Biochemist: Which surface of the target, the energy transducer TonB from Methylococcaceae, does this nanobody cover?

Structural biologist: A loop and helix near the start of the chain, plus a strand and basic tail near its end. Every structure and outcome we discuss is computed, not measured.

Biochemist: The target sequence is MSRVEPRYPFRAAARGIEGWVEIDITVSPAGTVSDARVVDASPEGIFDRAALEAIRQWRFKPAFRDGRAVEQQATQIVRFRLKKRR

The starting nanobody is QVQLQESGGGLVQAGGSLRLSCAASGRTFSITIMGWFRQAPGKEREFVAAIAISGGDTNYADSVKGRFTISRDNAKNTVYLQMNSLKPEDTAVYYCAALTPEEGGTFYLYWGQGTQVTVSS

Predicted structure:
């Protein structure tokens, strides 16, 4: 599995806003993300685009059924965290 | 780790121009985006402009579009804010900010000390 790190929205970072996006994905037989849909987020609407842009570049191990690579469904959480200022 | 120093602020008449600079020093290779915020007396700090260090994509607050231009000189680790057609409502302390990624998907945001811009009518 290969993950691309999301780009943190600059305005959210400046306001100290952290959050997450829950995304339902379809993984193709080749291990690519062929569909991605936001199903929940906190806060709503802040991180959705950044999370989708990142997850569409993720790569998964193919799943097999009867020796053939198959499509699979999964749910992923993309998190946005900031280190505390010191 | 990263220090940011703003310069170029001052007093200017409405309709005038100023150019702000923000020089980054320290571990600058990790900076992914730099930008400007401003804070007027009695108001919350607000976003002005940002530029991605790789690729050069820019973003602006609606209140400054068409009047302000953000640019960068990666060789000098410096970003600039060209402010044209200045209005009294642009009066504020302008802060530079830089965002760096950290391990574990965490980010850190660095701030400069601020530079005063005053636009007289």
């Amino acid at each position: 599995m290969s993950r691309v790190e999301p780009r943190y929205p600059f305005r959210a970072a400046a306001r100290g806003i952290e959050g997450w996006v829950e995304i339902d994905i379809t993984v193709s037989p080749a291990g690519t993300v062929s569909d991605a849909r936001v199903v929940d987020a906190s806060p709503e609407g802040i991180f959705d685009r950044a999370a989708l842009e990142a997850i569409r570049q993720w790569r998964f191990k193919p799943a097999f059924r009867d020796g053939r690579a198959v499509e699979q469904q999964a749910t992923q959480i993309v998190r946005f965290r900031l280190k505390k200022r010191r | 780790q990263v220090q940011l120093q703003e310069s170029g602020g001052g007093l200017v008449q409405a309709g005038g121009s100023l150019r702000l600079s923000c020089a980054a020093s320290g571990r600058t290779f990790s900076i992914t985006i730099m930008g400007w915020f401003r804070q007027a007396p009695g108001k919350e700090r607000e976003f002005v402009a940002a530029i991605a260090i790789s690729g050069g994509d820019t973003n602006y607050a609606d209140s400054v579009k068409g009047r302000f231009t953000i640019s960068r000189d990666n060789a000098k680790n410096t970003v600039y804010l060209q402010m044209n057609s200045l209005k009294p409502e642009d009066t504020a302390v302008y802060y530079c900010a830089a965002l760096t990624p950290e391990e574990g998907g965490t980010f850190y945001l660095y701030w400069g000390q601020g530079t005063q811009v005053t636009v007289s009518s």

Numbering is sequential along each chain, with no antibody scheme. What does S54D do in the binder's CDR2?

Structural biologist: The starting design has no reliable pose, so S54 has no contacts to name. The predicted effect is neutral. The pose stays uncertain, and we keep serine.

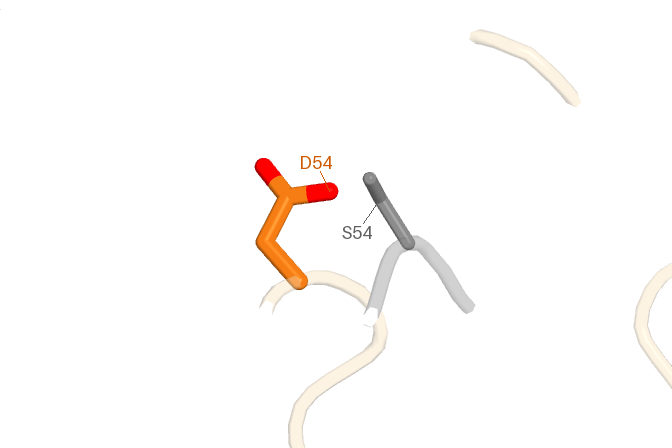
S54D, with no target residue near enough to draw; close-ups show old side chains in gray, new ones in orange and target residues in blue. In every panel, a dashed line is a polar contact in that particular model; only those that persist from model to model count as bonds in the text.

Biochemist: And I33T, in CDR1?

Structural biologist: I33 likewise has no dependable contacts. This mutant is a better predicted binder and becomes the running best. A credible pose emerges with T33 against the target's F10, perhaps because threonine fits there more easily than isoleucine.

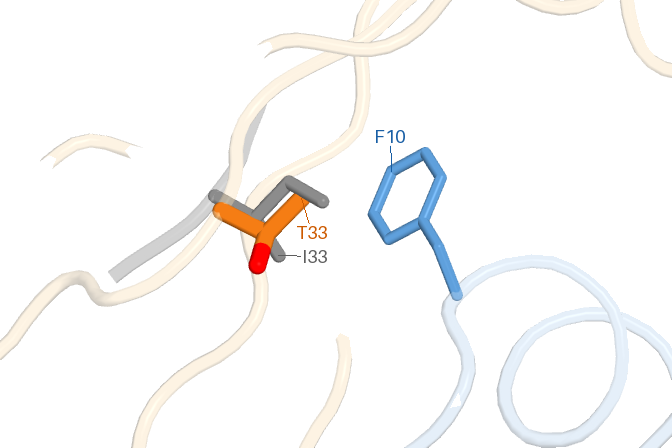
I33T with target residue F10.

Biochemist: What about G55S, in CDR2?

Structural biologist: G55 makes no consistent contact. Computed binding stays about level, so glycine remains. Serine hydrogen-bonds to the target's R7, but such a bond may merely replace one with water.

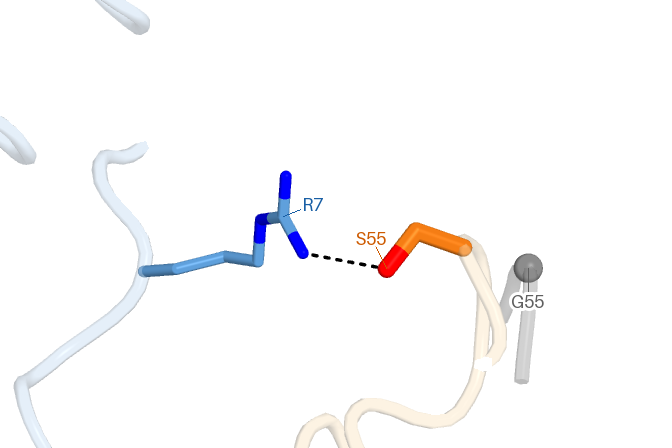
G55S with target residue R7.

Biochemist: How does F107I fare in CDR3?

Structural biologist: F107 rests against the target's E5 and Y8, and its backbone hydrogen-bonds to those of R81 and K83. The change is predicted to be harmful and is dropped. The pose becomes unreliable; possibly a branched side chain sits badly beside that backbone pairing.

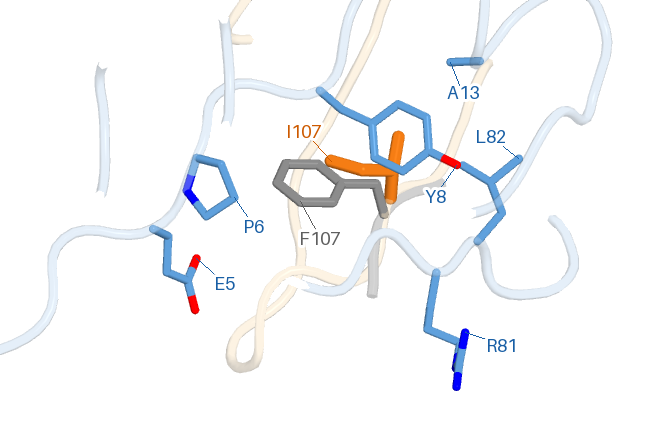
F107I with target residues including E5, Y8 and R81.

Biochemist: And leucine there, F107L?

Structural biologist: It replaces the same ring on E5 and Y8. Computed binding goes down sharply, so F107 stays. Again no pose is trustworthy, which suggests that hydrophobicity alone is not enough here.

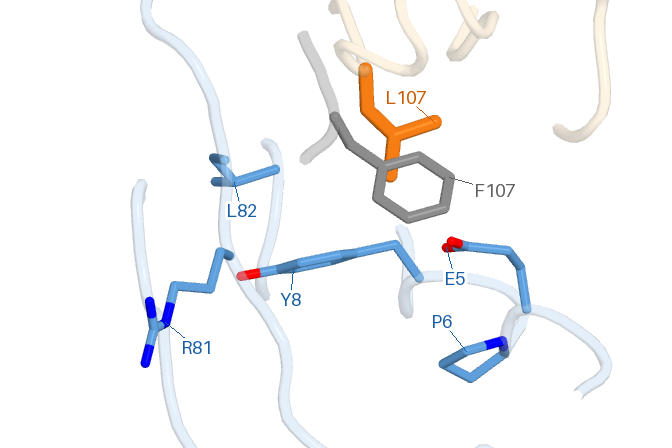
F107L with target residues including E5, Y8 and R81.

Biochemist: What happens with A52I, in CDR2?

Structural biologist: A52 only grazes the target's R7. The mutant is predicted to bind more tightly and is the new running best. Isoleucine lies against R7, and covering the arginine's hydrocarbon stem probably outweighs the loss of the salt bridge from the binder's D57 to R7.

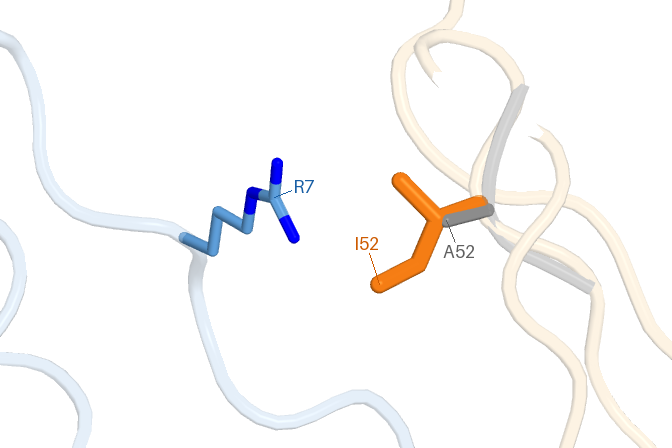
A52I with target residue R7.

Biochemist: And Y108Q, in CDR3?

Structural biologist: Y108 leans on the target's K83 and R85. The predicted effect is positive, so we carry it forward. Glutamine keeps the K83 contact, and the binder's F107 gains one with P6. A flexible polar side chain may suit this charged tail and let the loop settle.

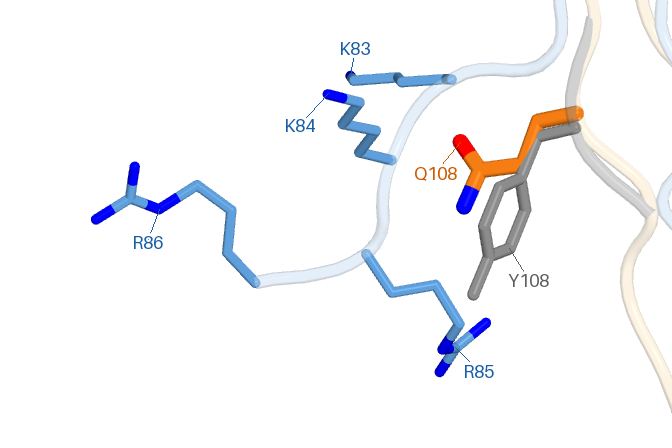
Y108Q with target residues K83, K84, R85 and R86.

Biochemist: What does N59R do in CDR2?

Structural biologist: N59 hydrogen-bonds to the target's R11. The change is predicted to be harmless but no help, and is set aside. Arginine finds no lasting partner, so that bond seems to matter little.

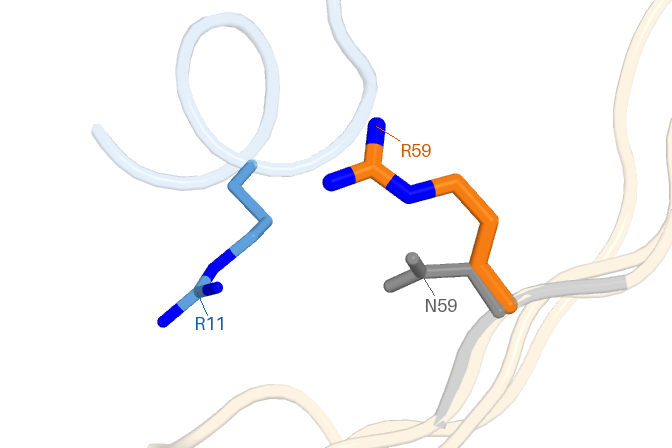
N59R with target residue R11.

Biochemist: How about G104P, in CDR3?

Structural biologist: The backbone of G104 hydrogen-bonds to the target's R81. Computed binding goes up, and proline joins the running best. It just brushes E5, but the binder's G105 gains backbone hydrogen bonds to E5 and to the backbone of R81. Proline probably stiffens the loop in a shape that pairs with the target's strand.

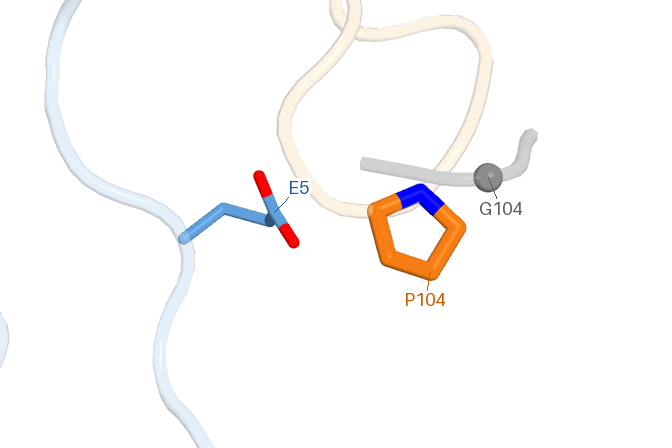
G104P with target residue E5, the old binder laid onto the new pose.

Biochemist: What does F107A do in this background?

Structural biologist: F107 now touches the target's P6 and Y8 and still pairs with R81 and K83. Predicted binding is essentially unchanged, and we retain phenylalanine. Alanine keeps the Y8 contact and both backbone partners, while the binder's T106 meets L82. The ring appears dispensable, at least in this version of the loop.

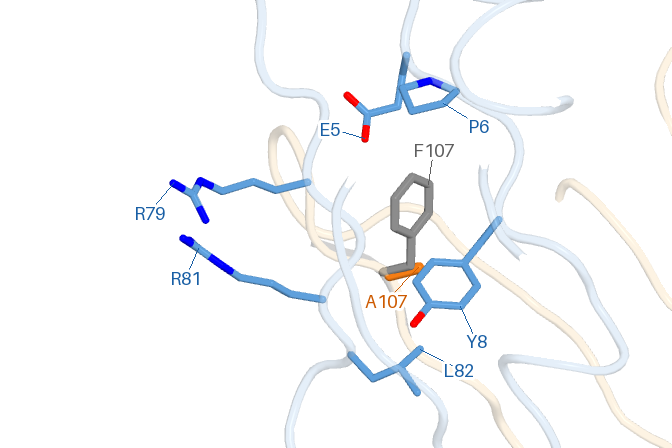
F107A with target residues including P6, Y8, R81 and L82.

Biochemist: And G105Q, in the same loop?

Structural biologist: G105 makes those backbone bonds to the target's E5 and R81. This mutant is a poorer predicted binder, so glycine stays. Glutamine preserves both bonds, touches V78 and R79, and hydrogen-bonds to the R79 backbone. The contacts don't explain the loss; the loop may need glycine's freedom to bend.

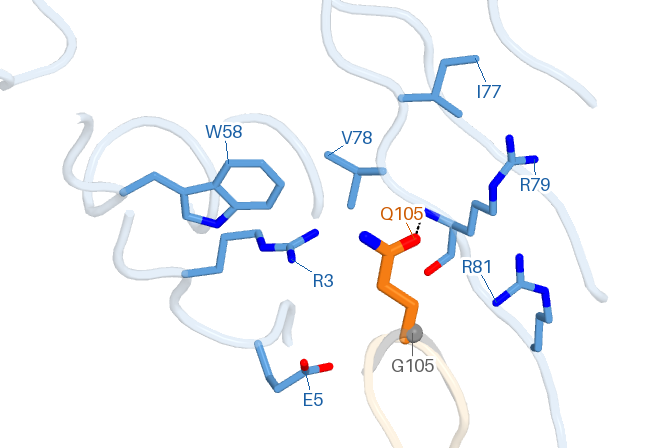
G105Q with target residues including E5, V78, R79 and R81.

Biochemist: What about Q108P?

Structural biologist: Q108 lies against the target's K83. The predicted effect is strongly negative, and we keep glutamine. Proline hardly reaches K83, and the binder's F107 gains contact with E5 but loses its backbone bond to K83. The rigid ring probably distorts the pairing next door.

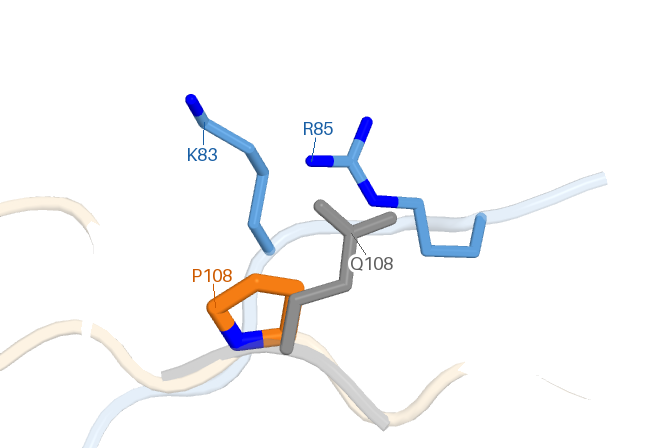
Q108P with target residues K83 and R85.

Biochemist: And L99F, also in CDR3?

Structural biologist: L99 sits against the target's Y8 and F10. The mutant is predicted to bind far more weakly and is discarded. No dependable pose remains, possibly because a third ring crowds those two.

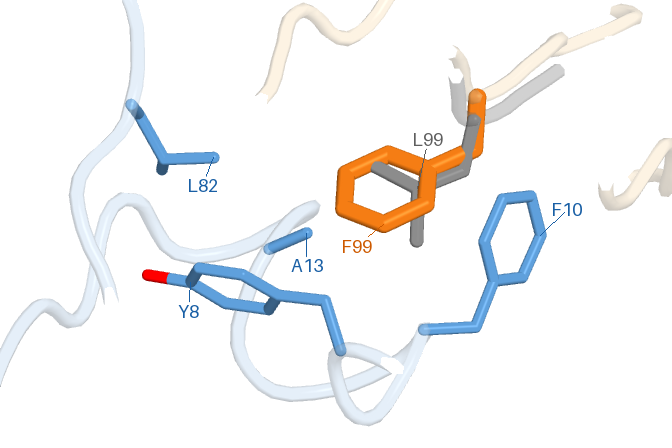
L99F with target residues Y8, F10, A13 and L82.

Biochemist: Back in CDR1, what does T33W do?

Structural biologist: T33 touches the target's F10. The change is predicted to be helpful and enters the running best. Tryptophan covers F10 and A13 and hydrogen-bonds to the Y8 backbone. The binder's I52 and N59 now meet F10 as A97, L99 and L109 leave it, and P101 reaches E5. Like threonine, and unlike isoleucine, tryptophan offers both a packing surface and a hydrogen-bond donor, which may suit this spot, and its surface is much broader.

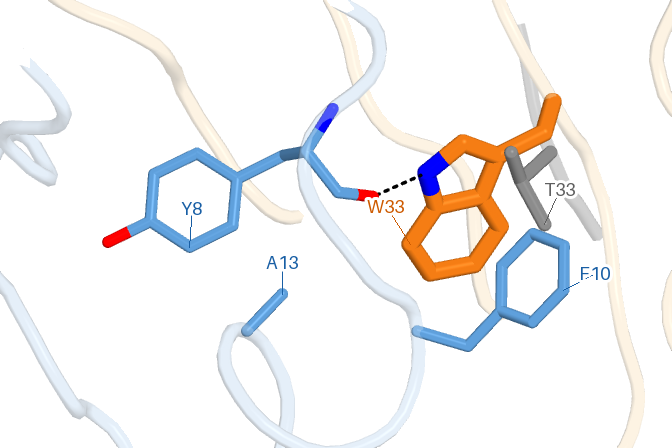
T33W with target residues Y8, F10 and A13.

Biochemist: How does Q108L turn out?

Structural biologist: Q108 now only skims the target's K83, K84 and R85. Computed binding goes down steeply, so Q108 stays. Leucine presses on K83 and R85, the binder's E102 forms a salt bridge with K83, and L109 touches L82 and pairs with the K83 backbone. But the binder's F37, P101 and W111 lose F10, E5 and A14, respectively. Gripping the tail may pull the binder off the helix.

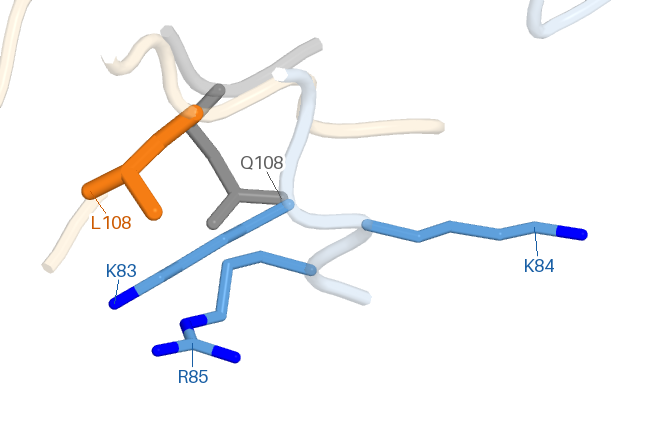
Q108L with target residues K83, K84 and R85.

Biochemist: And F107D?

Structural biologist: F107 still contacts the target's P6 and Y8 and pairs with R81 and K83. The mutant is predicted to bind more weakly and is not kept. Aspartate retains Y8 and the pairing. The binder's E102 forms a salt bridge with K83 and T106 touches R81, but P101 loses E5. Since alanine was tolerated, the likely cost is a negative charge near Y8 and the acidic E5.

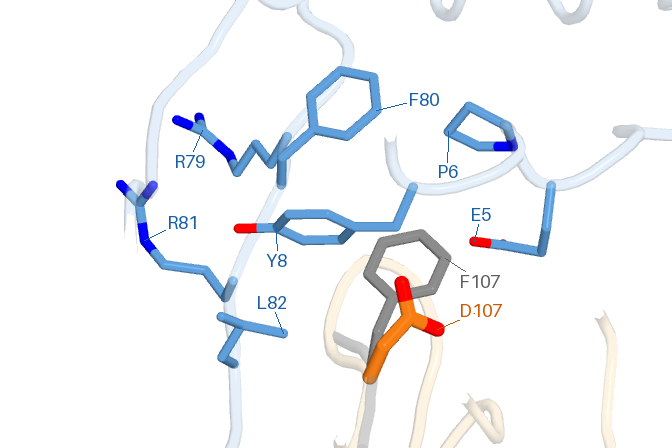
F107D with target residues including E5, P6, Y8 and R81.

Biochemist: Which design is best overall?

Structural biologist: The one with I33W+A52I+G104P+Y108Q, reaching tryptophan by way of threonine. It is a far better predicted binder than the start, and its modelled interface is confident.

Its sequence is QVQLQESGGGLVQAGGSLRLSCAASGRTFSITWMGWFRQAPGKEREFVAAIIISGGDTNYADSVKGRFTISRDNAKNTVYLQMNSLKPEDTAVYYCAALTPEEPGTFQLYWGQGTQVTVSS

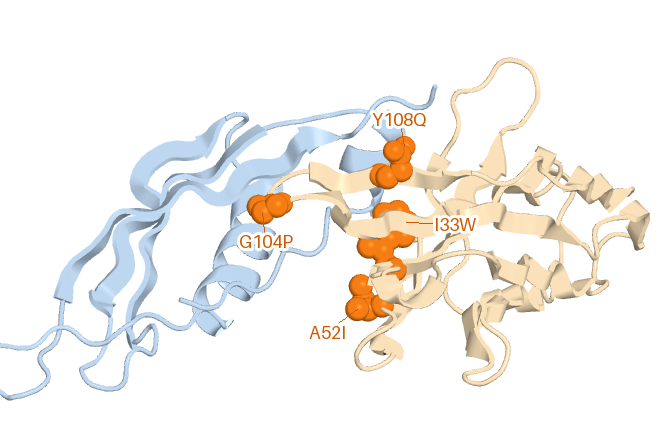
The whole final complex, with the target pale blue, the binder pale orange and side chains that differ from the start as orange spheres.

Biochemist: So what does this target want from a binder?

Structural biologist: The predictions favor enclosing the target's F10 with the binder's W33, A50, I52, N59 and framework residues F37 and F47. That means a broad ring with a hydrogen-bond donor at 33, and a hydrophobic side chain at 52 that also covers R7. The binder's L99 rests on Y8, while L109 and W111 cover A13 and A14.

They also favor CDR3 backbone pairing with the target's R81 and K83, with proline at 104, glycine at 105, phenylalanine or alanine at 107, and polar glutamine at 108. They disfavor phenylalanine at 99, glutamine at 105, branched aliphatic or acidic residues at 107, and proline or leucine at 108. Extra contacts alone do not raise predicted binding, especially when they cost the hold on the helix.